Substitutions in a minibinder against a DUF6970 domain-containing protein

The target was a DUF6970 domain-containing protein from Bacteroidota, and the sequence used may represent a single domain of it. Its binding site consisted mainly of strands and loops, mixing acidic and amide side chains with exposed leucines. The binder had 66 residues, with an N-terminal loop followed by two helices.

Target sequence: MKLIIGLLACSLALMSCSDIDPDAPDCIKHSIRGFRSTTACDEGANVKEYLFQNQLVYVFDPGTCGADMTSEVMDEGCETLGYLGGIAGNTIINGDSFSGADYQRTIWKN

Starting binder sequence: NPAGLKPWDDLTPEQKAESKRVNAYFFPLSKQVREMPAKSPEEKQRKESLRKQLFAQQLAALAAAQ

Modelled complex:
Amino acid sequence: MKLIIGLLACSLALMSCSDIDPDAPDCIKHSIRGFRSTTACDEGANVKEYLFQNQLVYVFDPGTCGADMTSEVMDEGCETLGYLGGIAGNTIINGDSFSGADYQRTIWKN
Amino acid sequence: NPAGLKPWDDLTPEQKAESKRVNAYFFPLSKQVREMPAKSPEEKQRKESLRKQLFAQQLAALAAAQ
Repeated sequence: MKLIIGLLACSLALMSCSDIDPDAPDCIKHSIRGFRSTTACDEGANVKEYLFQNQLVYVFDPGTCGADMTSEVMDEGCETLGYLGGIAGNTIINGDSFSGADYQRTIWKN
Repeated sequence: NPAGLKPWDDLTPEQKAESKRVNAYFFPLSKQVREMPAKSPEEKQRKESLRKQLFAQQLAALAAAQ
């Protein structure tokens, strides 16, 4: 049974208004809090969940405020699997193209 | 990683191939659920429940593939 505590946090969001999906792994939610205050652009940043190589992975997309930005890919334990994009436009994670990854949901966006 | 599945790198080539067949089967079904319209809170809850049920079926099929 879900508590109403999330209602209070949601209603008091500082108009950044960017709720983190409560069902994401705890370490991913923690990583998002750091990401949005350090690496993420002010707009266009997001974290999306994919099924890739039989596991859920999380792609931390900082947006396009800089040249050659990379998206860090983490597993459910917050271990880094690799980086997408950059100067080379990398699409390969752990030996396979990430273009075949099965999008699941958006965990956070600004 | 969903509980009970072997790490990808521990799978044999045959197990990887079977996993890819399972994932290809579920991919369009997952897409259909994602694209379902859901405007009311109740509709959104039903859509999320269906997404979770479909994903659970996929995980079971992946477990059987290894």

All structures were predicted, and all effects on binding were computed from them rather than measured. Each trial modified the best design so far, termed the working design, and was compared with it.

Trial 1. R34Q replaced an arginine in binder helix 1 that lay against target Y103 and hydrogen-bonded to its backbone. When it was applied, predicted binding weakened greatly, and no reliable complex emerged. The starting interface may have depended on arginine's reach or charge.

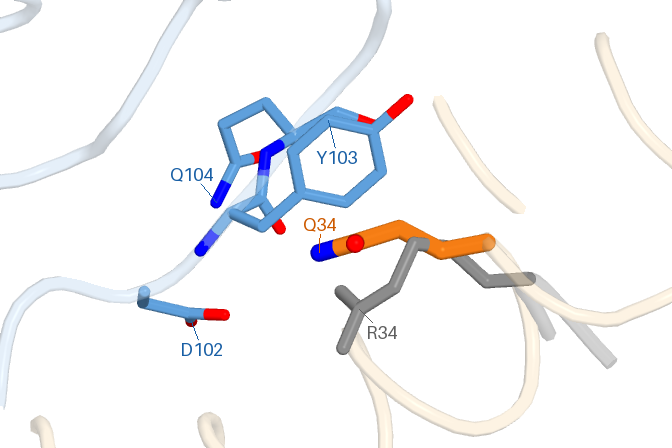
R34Q overlaid on the earlier pose near target D102, Y103 and Q104, with the old side chain gray, the new one orange and target residues blue. Each close-up shows one of several predicted models, with close polar atoms joined by dashes; the text follows the consensus of the predictions, so the two can differ.

Trial 2. P2V+E48D+L62G changed a loop proline resting on target Q55, a helix 2 glutamate near the like-charged target D23, and a helix 2 leucine against target N54. Relative to the working design, modelled binding deteriorated sharply. The binder could not be placed with confidence. Glycine removes side-chain packing and tends to destabilize helices, but its effect was not isolated.

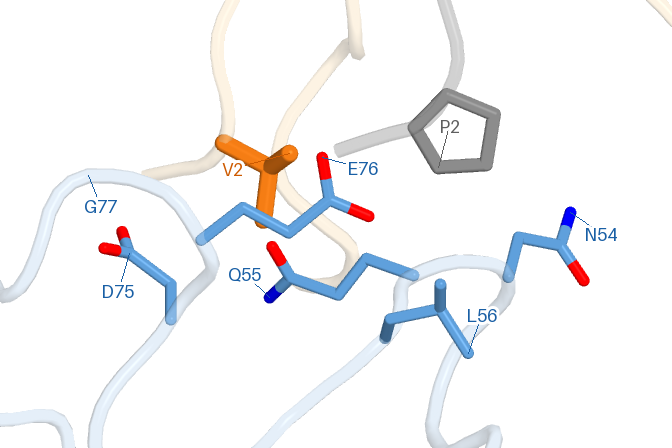
P2V overlaid on the earlier pose near target Q55, L56 and E76.

Trial 3. P2Y+Q58Y+L62S altered the same proline and leucine, along with a helix 2 glutamine that grazed target L51. With these in the binder, predicted affinity fell steeply. Y2 packed against target Q55, L56 and E76, and Y58 against L51, but S62 had no lasting contact. Binder N23 lost its hydrogen bond to target N54, and binder K52 its salt bridge to D23. The added aromatic packing apparently could not compensate.

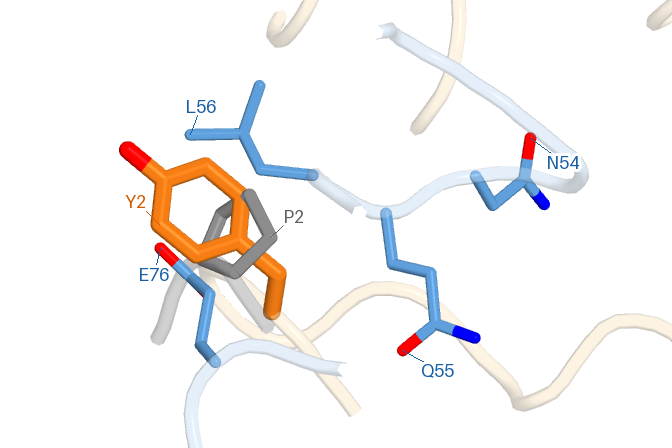
P2Y with target N54, Q55, L56 and E76.

Trial 4. N1H+P2H+F27Y replaced N1, which hydrogen-bonded through backbone to target E76, P2 on target Q55, and F27 of helix 1, which lay against target D102. Once these were applied, predicted binding strengthened, and the variant became the working design. Neither histidine made a steady contact, Y27 still lay against D102, and the salt bridge from binder K52 to target D23 disappeared. These contacts did not explain the gain.

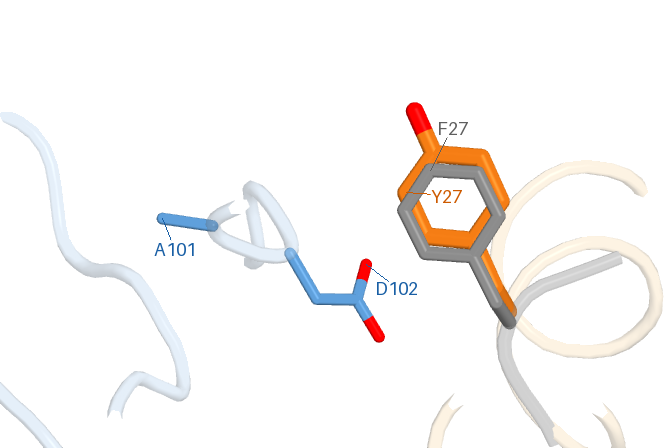
F27Y with target A101 and D102.

Trial 5. H2P+Y27F+F55L restored the original residues at the unengaged position 2 and at position 27 beside target D102, and shrank a helix 2 phenylalanine that covered target L51 and L56. Against the working design, computed binding improved, and this variant was carried forward, differing from the start by N1H+F55L alone. L55 packed against target Q104. Binder L5 reached target N54, S30 hydrogen-bonded to D102, and R51 formed a salt bridge with E49, while binder E48 no longer lay close to D23. The smaller leucine may have let the helices settle more favorably, although it was not tested alone.

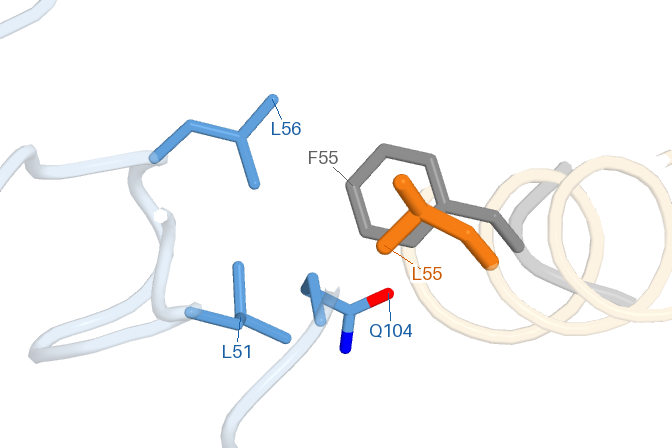
F55L with target L51, L56 and Q104.

Trial 6. L5Y+K20R+R51K changed the loop leucine on target N54, a helix 1 lysine brushing target D96, and the helix 2 arginine that paired with target E49, hydrogen-bonded to Q104 and packed against Q104 and R105. Predicted affinity dropped substantially. Y5 packed against N54 and Q55, but R20 made no steady contact and K51 only skimmed Q104. Hydrogen bonds from binder D9, N23 and S30 to target N94, N54 and D102, respectively, also vanished. Lysine kept the charge but probably could not reproduce arginine's branched hydrogen bonding.

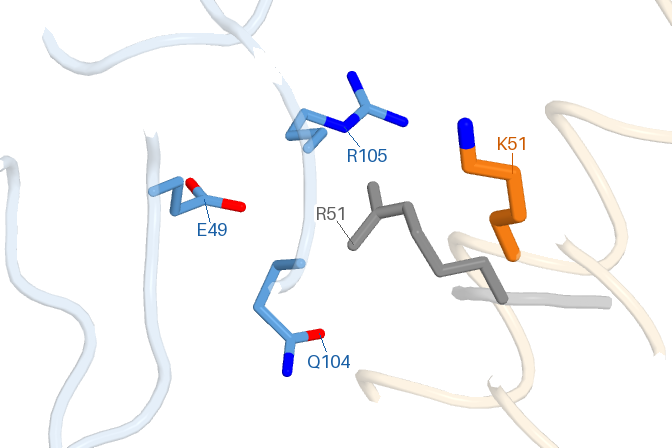
R51K with target E49, Q104 and R105.

Trial 7. W8N+N23Q+R51N replaced a loop tryptophan lying on target Q53 and N54, the helix 1 asparagine bonded to N54, and the arginine spanning target E49 and Q104. When they were applied, modelled binding weakened severely, leaving no dependable pose. The loss of the ring, the longer amide or the loss of the arginine could each have contributed.

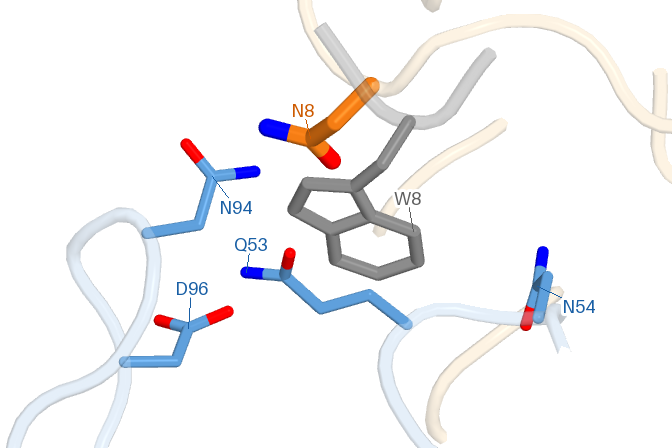
W8N overlaid on the earlier pose near target Q53, N54, N94 and D96.

Trial 8. R34Q was applied to the current working design, in which R34 formed a salt bridge with target D102 besides packing on Y103 and bonding to its backbone. Relative to that design, predicted binding improved, and the substitution was retained. Q34 gave up the salt bridge, kept its packing and hydrogen-bonded to the backbones of both Y103 and Q104, while binder P2 again rested on target Q55. An amide can both donate and accept hydrogen bonds, which suits an exposed strand backbone. The contrast with trial 1 suggested that this benefit required the setting created by N1H+F55L.

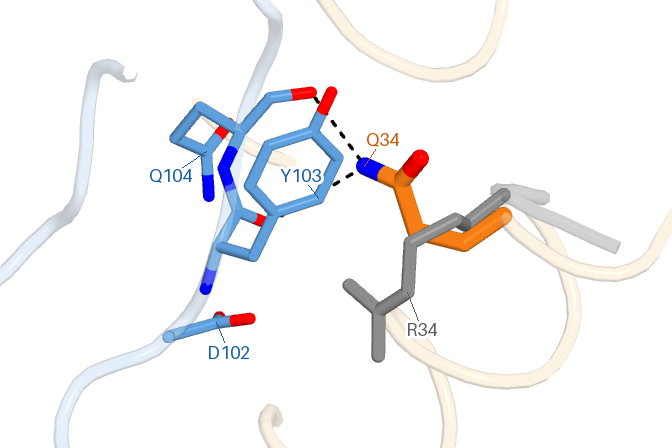
R34Q with target D102, Y103 and Q104.

Trial 9. L55E put a carboxylate in place of the helix 2 leucine against target Q104. Computed affinity fell markedly, and no credible complex was obtained. The position had accommodated phenylalanine and leucine, so a charge beside the nonpolar target L51 and L56 was probably costly to bury.

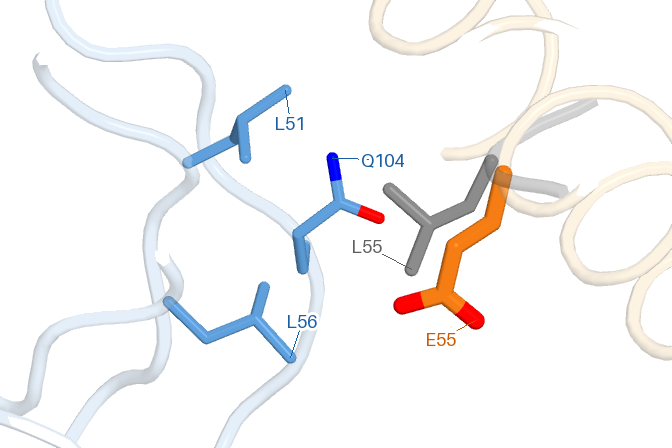
L55E overlaid on the earlier pose near target L51, L56 and Q104.

Trial 10. N23F+F27R+R51E removed the binder's N23 hydrogen bond donor and acceptor beside target N54, the ring against target D102, and the arginine paired with target E49. On their introduction, predicted binding weakened greatly, with no well-defined pose. Glutamate at position 51 would be expected to repel E49, though the other substitutions may also have mattered.

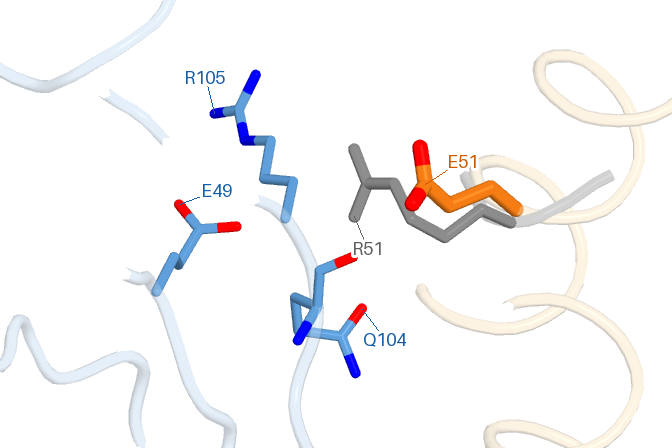
R51E overlaid on the earlier pose near target E49, Q104 and R105.

Trial 11. K20R+S30R+L59M changed K20, by then salt-bridged to target D96, the helix 1 serine bonded to target D102, and a helix 2 leucine at the edge of target L51. Compared with the working design, modelled binding deteriorated considerably. R20 kept the salt bridge, M59 made only glancing contacts, and R30 paired with D102 and hydrogen-bonded to target Q104. However, binder Q34 and R51 both lost their hold on Q104. The long arginine may have displaced better partners for that residue.

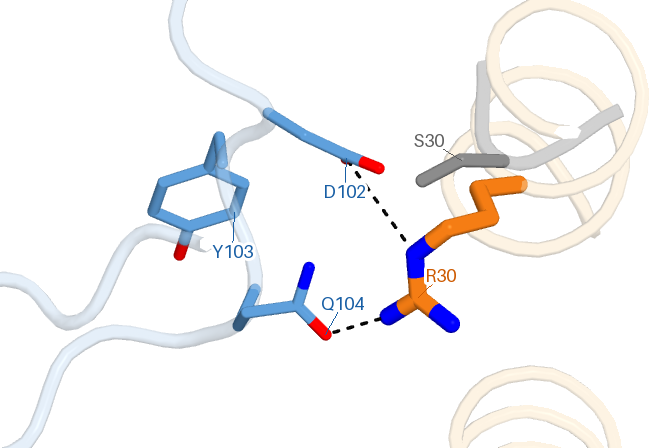
S30R with target D102, Y103 and Q104.

Trial 12. L62I exchanged the helix 2 leucine on target N54 for its isomer. Predicted affinity held about level, and the working design was kept. I62 packed against N54 as before, and binder L55 gained contact with target L51. Either aliphatic shape seemed adequate here.

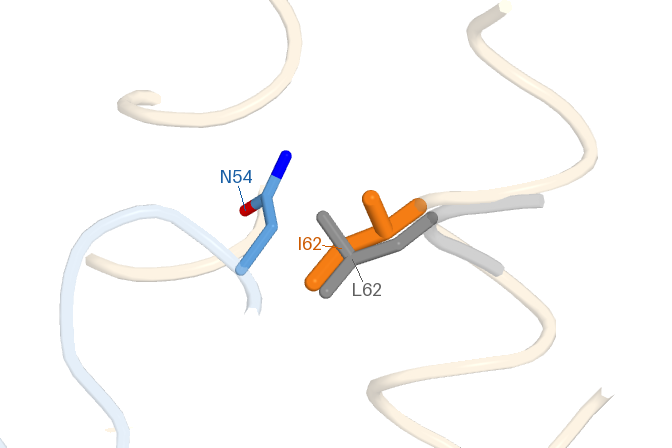
L62I with target N54.

Trial 13. R51L alone replaced the arginine that engaged target E49 and Q104 while lying near the like-charged R105. When it was applied, predicted binding weakened drastically, and the binder found no reliable placement. Leucine offers packing but neither a salt bridge nor side-chain hydrogen bonds. Those interactions evidently outweighed any repulsion from R105, consistent with trials 6, 7 and 10.

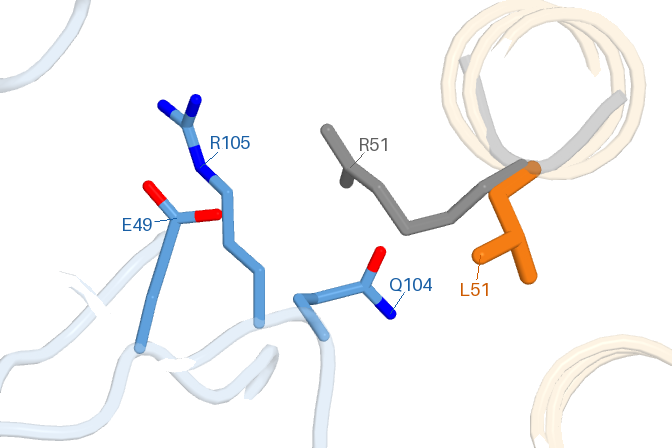
R51L overlaid on the earlier pose near target E49, Q104 and R105.

Trial 14. W8N+Q34H+L62S altered the tryptophan on target Q53 and N54, the glutamine bonded to the target's Y103 and Q104 backbone, and the leucine on N54. Relative to the working design, computed binding deteriorated sharply. The pose shifted, N8 made only slight contacts, and S62 still touched N54. H34 bonded to target D102 and the Y103 backbone but no longer to Q104. Although helix 2 gained contacts, binder D9 and N23 lost their hydrogen bonds to target N94 and N54, perhaps because the tryptophan had steadied this region.

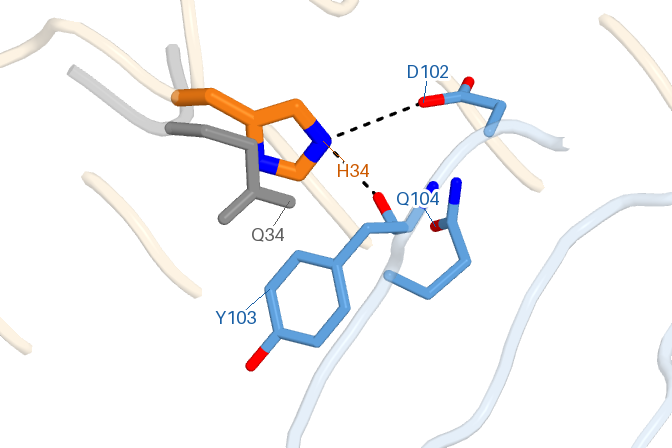
Q34H with target D102, Y103 and Q104.

Trial 15. H1K+L5N+L62Y replaced H1, by then hydrogen-bonded to target Q55, and the leucines flanking target N54. With these substitutions, predicted affinity fell, though less than in the earlier declines. Y62 still packed against N54, whereas K1 and N5 only brushed their partners. Binder P2 left target Q55, N23 lost its bond to N54, and L55 moved from Q104 to L51. A looser N-terminal loop was one plausible cause.

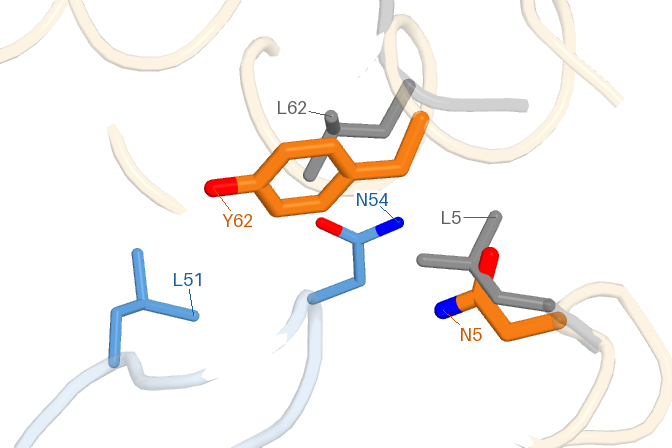
L62Y and L5N with target L51 and N54.

Trial 16. W8Y exchanged the loop tryptophan on target Q53 and N54 for tyrosine. After this change, predicted binding remained essentially the same, and the working design stood. Y8 covered the same residues, suggesting that a smaller aromatic face sufficed against these amides.

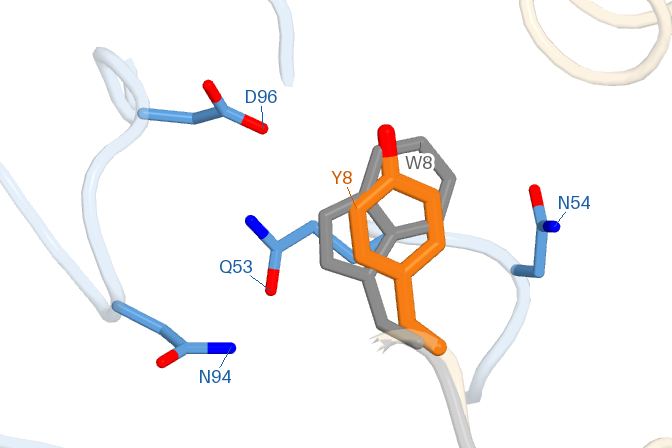
W8Y with target Q53, N54, N94 and D96.

Trial 17. R51L+L55V+L62I changed helix 2 at its contacts with target E49, Q104, R105 and N54. Against the working design, modelled binding deteriorated severely, and no trustworthy pose remained. R51L had done the same alone and L62I had been neutral, so the effect of L55V could not be judged.

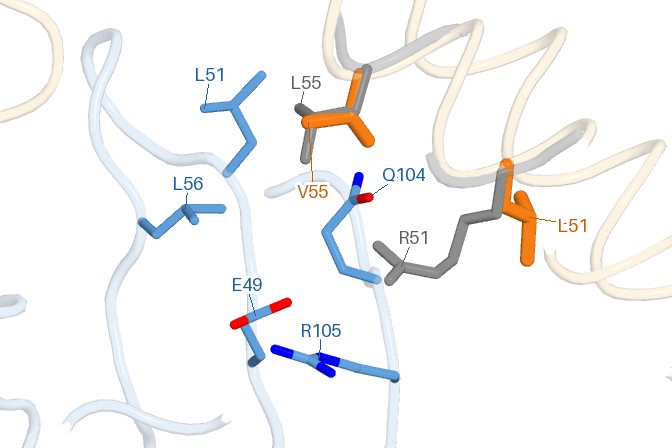
R51L and L55V overlaid on the earlier pose near target E49, L51, L56, Q104 and R105.

The best design was that of trial 8, carrying N1H+R34Q+F55L. Its interface was modelled with confidence, and its predicted binding was far better than that of the start.

Final binder sequence: HPAGLKPWDDLTPEQKAESKRVNAYFFPLSKQVQEMPAKSPEEKQRKESLRKQLLAQQLAALAAAQ

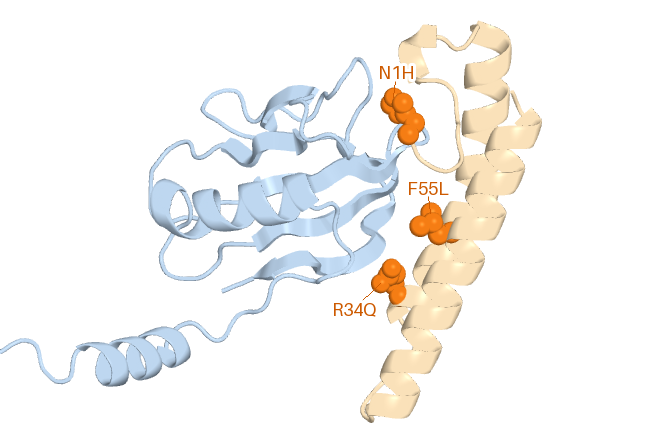
The final complex, with the target pale blue, the binder pale orange and side chains that differ from the start as orange spheres.

The predictions favored a binder that engaged two regions of this target. Along the strands, they favored arginine at binder position 51 for target E49 and Q104, and leucine at 55 against Q104. With H1 and L55 present, glutamine at 34 was preferred for the backbone of target Y103 and Q104. The best design also placed F27 and a small S30 beside target D102.

Around target Q53 to Q55, the predictions favored an aromatic residue at binder position 8 (tryptophan or tyrosine) and an aliphatic one at 62 (leucine or isoleucine). The best design further surrounded target N54 with L5, S19 and N23, met Q55 with H1 and P2, and reached N94 and D96 with D9 and K20, although none of these was tested alone.

The clearest changes to avoid were removing R51 and placing an acid at 55. Combinations that put very small residues at 62, asparagine at 8 or arginine at 30 also fared poorly, and new contacts did not improve predicted binding when they came at the expense of the hydrogen bonds to target N54 or Q104.